The target is NADH dehydrogenase [ubiquinone] 1 alpha subcomplex assembly factor 3 from Methyloversatilis.

Target sequence: MRGRKAGQKPVAGSAQRPLDSPDRTTVKLHQNPRPTTYLVTGFGDGYLQIGDRQLTRTVVLGPGLLREDWGAGSIDQLSAADFAQLTALDAQILLLGTGPTQQFPHPSLLRPLIDAGIGVEVMDTLAAARTYNILVAEGRAVAAALILPEAAPSA

Starting binder sequence: MSEEEEKRYAREVLKRIKAFKEFLKYGEENKLDSEIIRRLILYVIGPEGFKDLKEIYEEIKDKEITPEVYEELRKKLDELREKYREKLR

Every structure and every effect on binding here is a computed prediction, presumably reasonable but not measured.

In which direction does Y26R push binding? Sharply downward, by prediction. In the starting design, our first reference, Tyr26 on the binder's first helix rests against the target's His106, Pro107 and Ser108. With arginine there, the binder cannot be placed reliably. A flexible, charged side chain is probably a poor substitute for a flat ring on this surface.

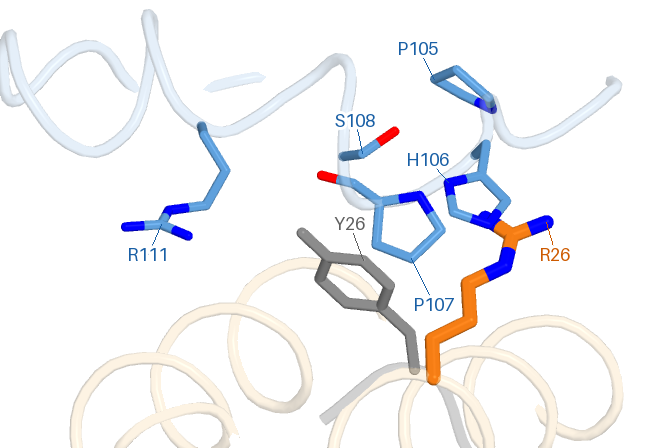
Y26R, laid onto the earlier design's pose, with the old side chain gray, the new one orange and target residues blue, including His106, Pro107 and Ser108. These views use one predicted model apiece and draw its polar contacts as dashes; the text goes by what most predictions agree on, which may be fewer bonds.

Is the K15H variant worse at binding than the reference? Yes, it is predicted to be worse. Lys15, on the first helix, only grazes the target's Gln102 and Phe104. Histidine brushes those two and Gln103 just as lightly, so the contacts do not explain the decline.

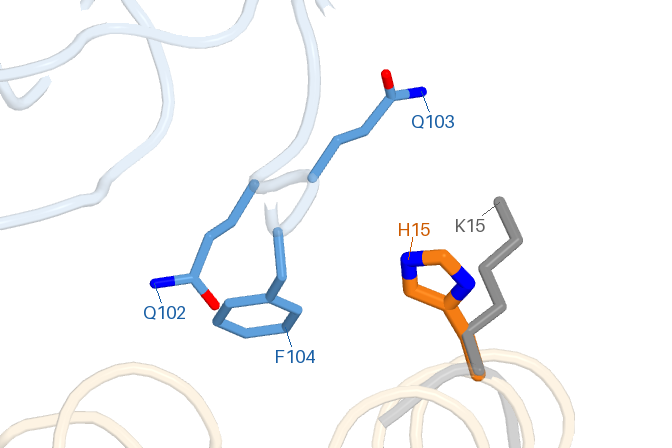
K15H near the target's Gln102, Gln103 and Phe104, with the old binder laid onto the new pose.

Could Y26S weaken the interaction? Yes, it is expected to weaken it greatly, and no dependable binding arrangement emerges. Serine keeps a hydroxyl but gives up the ring that covers the target's His106, Pro107 and Ser108. Since a long replacement and a short one both fare badly, the aromatic surface seems to be what counts.

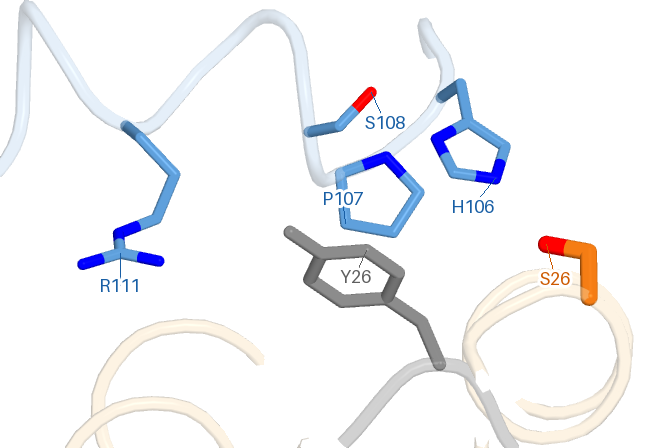
Y26S, laid onto the earlier design's pose, beside the target's His106, Pro107 and Ser108.

Would you call A19I a favourable change? No, the prediction is strongly unfavourable. Ala19, on the first helix, sits against the target's Phe104, and with isoleucine the complex becomes uncertain. The bulkier, branched side chain probably crowds a spot with room for little more than a methyl group.

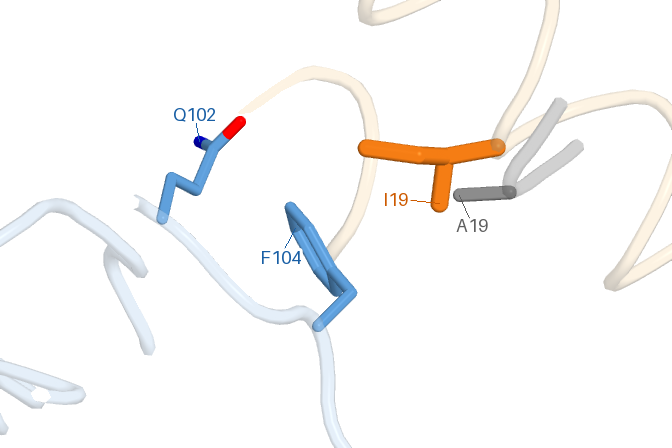
A19I beside the target's Gln102 and Phe104.

Which way does L40A move binding? Steeply downward, in the prediction. Leu40, on the binder's second helix, nestles against the target's Pro107, Leu110 and Ile114. The alanine variant finds no convincing fit, presumably because so short a side chain leaves a gap over this hydrophobic patch.

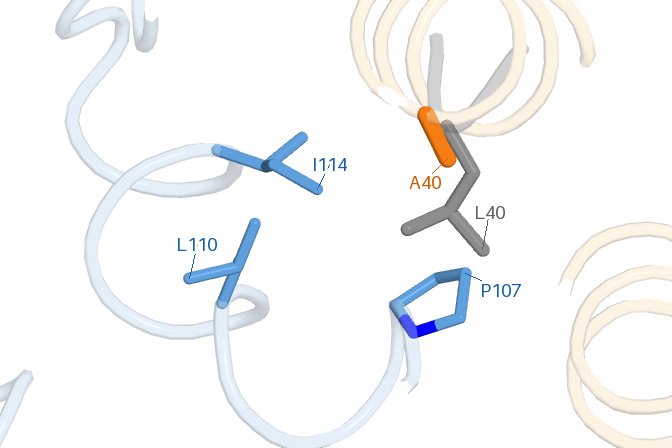
L40A with the target's Pro107, Leu110 and Ile114.

Does the R39N variant bind less well than the reference? Yes, it is predicted to bind far less well, and its position on the target is uncertain. Arg39, on the second helix, lies against the target's Ile114. Arginine's long stem can make hydrophobic contact despite its charged tip, and asparagine may be too short to do so.

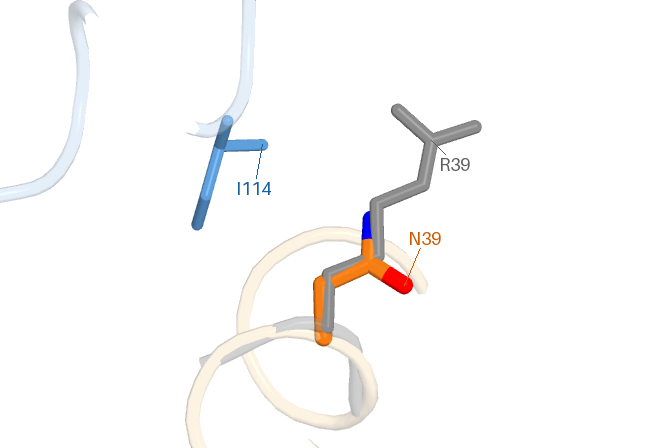
R39N, laid onto the earlier design's pose, near the target's Ile114.

Might F23Y weaken the interaction? Unlikely; it is expected to strengthen it greatly. Phe23, on the first helix, contacts the target's Pro107 and Leu110. Tyrosine keeps both contacts and adds a hydrogen bond to the backbone of Pro105, whose carbonyl is a natural partner for a hydroxyl.

Elsewhere, the binder's Lys15 now hydrogen-bonds to the backbone and side chain of the target's Gln102 and leans on Phe104, while the binder's Ile36 loses contact with Arg111. The new anchor may settle the whole first helix. This variant becomes the reference.

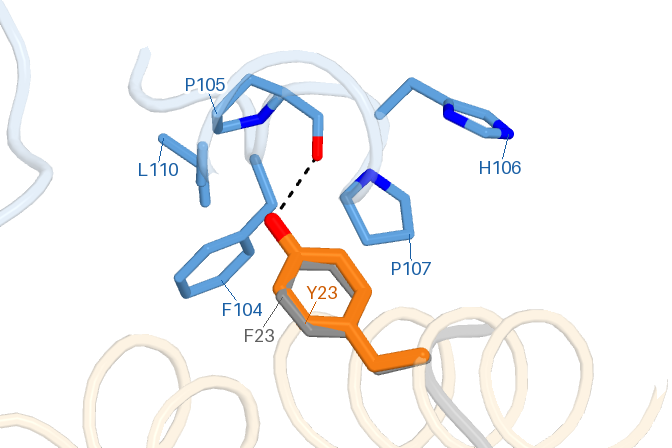
F23Y with the target's Pro105, Pro107 and Leu110.

Is K15Q a favourable mutation? Yes, it is predicted to be. Glutamine keeps lysine's hydrogen bonds to the target's Gln102 and its contact with Phe104, and fits more closely against Gln102. The binder's Glu12 also gains a hydrogen bond to Gln102, and its Ile36 returns to Arg111. A neutral amide, able to both donate and accept hydrogen bonds, plausibly suits this small polar network. The reference now carries K15Q/F23Y.

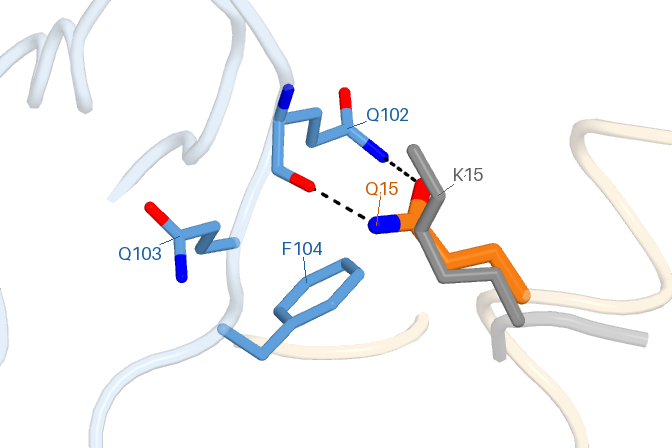
K15Q with the target's Gln102, Gln103 and Phe104.

Where does Y23F take binding? Downward, as modelled. Phenylalanine still touches the target's Pro107 and Leu110, but the hydrogen bond to the Pro105 backbone disappears. This reversal supports the view that the hydroxyl itself matters, even with Gln15 in place. Tyr23 stays.

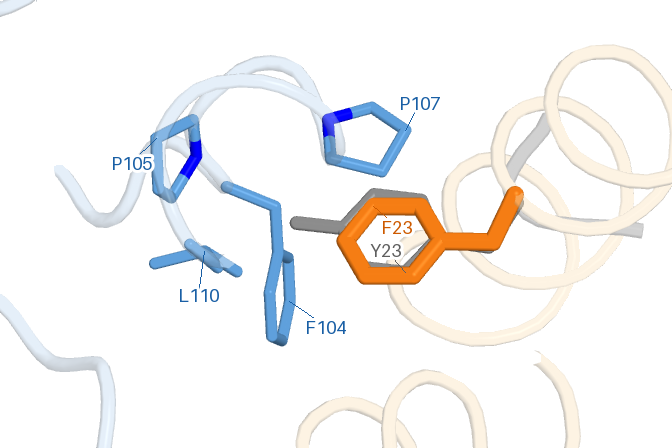
Y23F with the target's Pro105, Pro107 and Leu110.

Is the Y43I variant a poorer binder than the reference? No, it is predicted to be a better one. Tyr43, on the second helix, contacts the target's Leu110, Ile114, Gly119 and Val120 and hydrogen-bonds to the backbone of Ile114 and Ile118. Isoleucine retains only the contacts with Leu110, Ile114 and Val120, while the binder's Tyr26 gains both packing and a hydrogen bond with the target's Arg111.

A compact aliphatic side chain may fit this hydrophobic patch well enough to outweigh the lost bonds, perhaps letting the binder seat differently. The reference becomes K15Q/F23Y/Y43I.

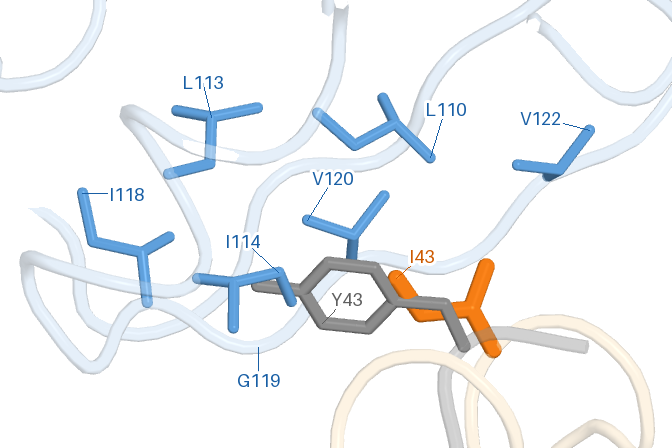
Y43I among the target's Leu110, Ile114, Ile118 and Val120.

Could L32Y loosen the interaction? Unlikely; predicted binding stays similar. Leu32, in the loop between the binder's first two helices, hardly reaches the target's Arg111, whereas tyrosine lies against it. The binder's Leu40 picks up a contact with Leu110, but Tyr26 loses its hold on Arg111. One tyrosine seems to replace the other as the arginine's partner, and the reference is unchanged.

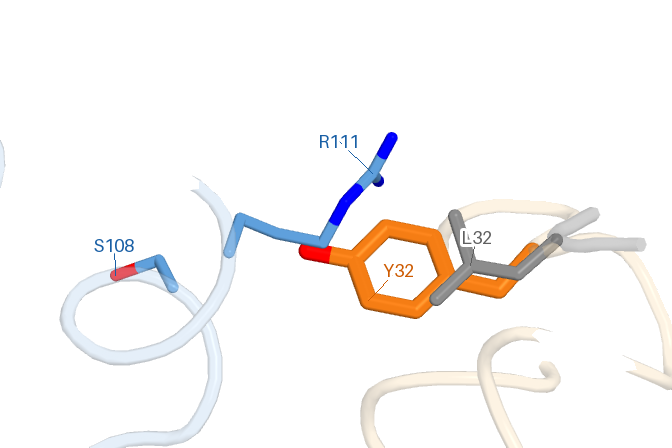
L32Y near the target's Ser108 and Arg111.

Does R39Q count as a favourable change? It is predicted to be neutral. In the current reference, Arg39 both touches the target's Ile114 and hydrogen-bonds to its backbone. Glutamine keeps only the packing, so the charge and the bond appear dispensable. Its extra carbon may supply the reach that asparagine lacks, although R39N is tested in a different background. We keep Arg39.

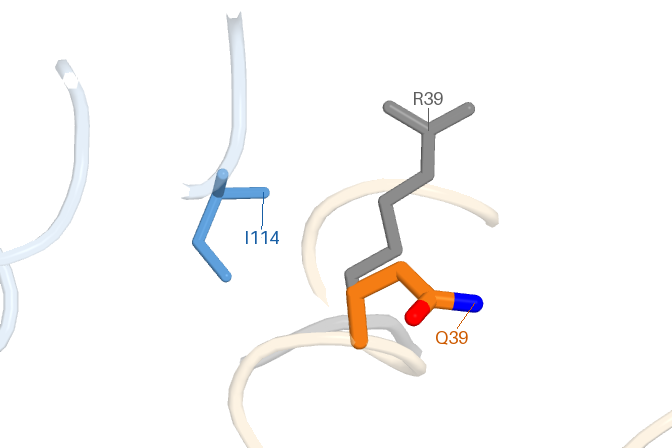
R39Q beside the target's Ile114.

In which direction does Q15R shift binding? Downward, the prediction says. Arginine preserves the hydrogen bonds to the target's Gln102, but leans on that residue in place of Phe104, and the binder's Glu12 loses its own bond to Gln102. With lysine also behind glutamine, a long, positive side chain seems to suit this network less well. Gln15 remains.

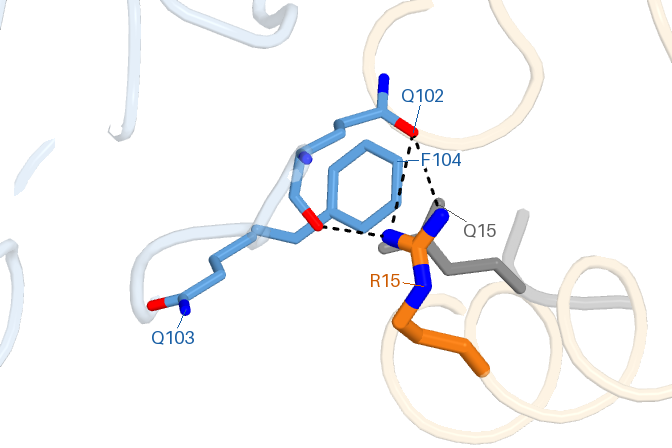
Q15R with the target's Gln102, Gln103 and Phe104.

Is the P47M variant worse at binding than the reference? No, the two are predicted to be about equivalent. Pro47, in a loop after the binder's second helix, only skims the target's Glu121. Methionine rests against it and forms a hydrogen bond through its own backbone. Such contacts at the rim may be too exposed to add much, and the mutation is not kept.

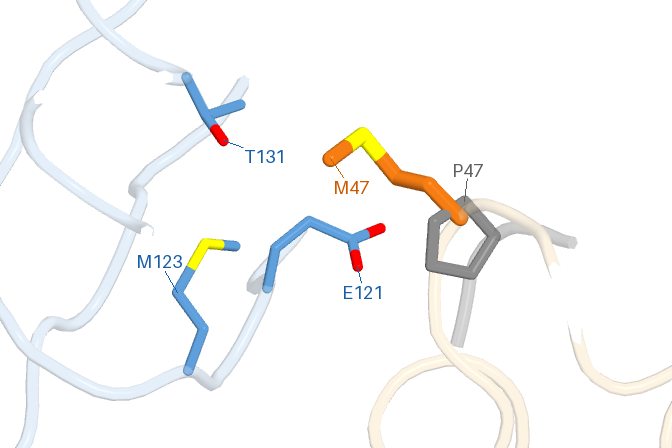
P47M near the target's Glu121, Met123 and Thr131.

Might I36T weaken the interaction? Probably not; it is expected to stay much the same. Ile36, on the second helix, touches the target's Arg111 and Ile114. Threonine keeps only the Arg111 contact, and the binder's Arg39 loses its hydrogen bond to the Ile114 backbone. This position apparently tolerates a smaller, more polar residue, but with no gain, Ile36 stays.

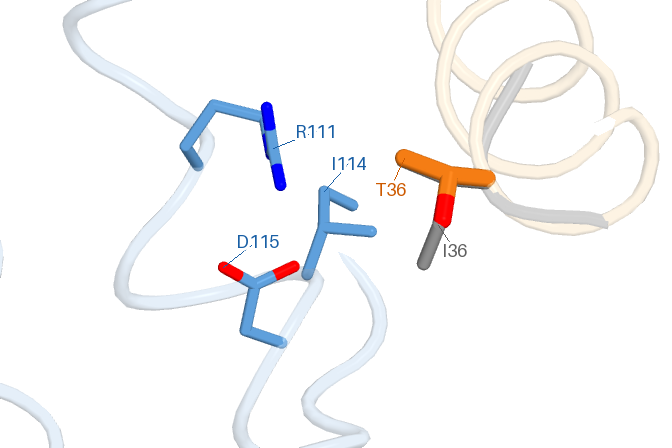
I36T with the target's Arg111, Ile114 and Asp115.

Which design comes out best overall? It is K15Q/F23Y/Y43I, predicted to bind far better than the starting design, with a confidently modelled interface.

Its sequence: MSEEEEKRYAREVLQRIKAFKEYLKYGEENKLDSEIIRRLILIVIGPEGFKDLKEIYEEIKDKEITPEVYEELRKKLDELREKYREKLR

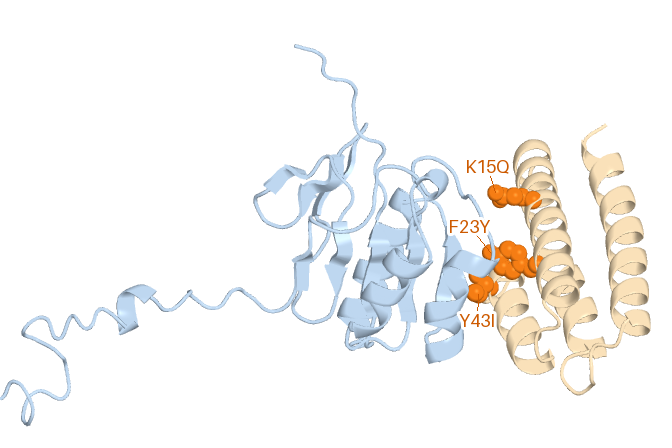
The whole final complex, with the target pale blue, the binder pale orange and the side chains that differ from the start as orange spheres.

So what does this target want from a binder? Along the first helix, the predictions favour glutamine at 15, working with Glu12 to hydrogen-bond to the target's Gln102, and a small residue at 19, lying with Arg16 against the target's Phe104. They favour tyrosine at 23, covering the target's Pro107 and Leu110 while bonding to the Pro105 backbone, and an aromatic ring at 26, across His106, Pro107 and Ser108.

On the second helix, they favour leucine at 40 against the target's Pro107, isoleucine at 43 against Leu110, Ile114 and Val120, and a side chain at 39 long enough to reach Ile114, whether arginine or glutamine. Binder positions 32, 36 and 47 accept the substitutions tried with no predicted benefit.

The predictions argue most strongly against removing the ring at 26, adding bulk at 19, or shortening 39 to asparagine or 40 to alanine. They also discourage histidine or a positive residue at 15, and dropping the hydroxyl at 23. Extra contacts alone are a poor guide: Met47 adds some to no predicted effect, while Ile43 gives up hydrogen bonds and is predicted to bind better.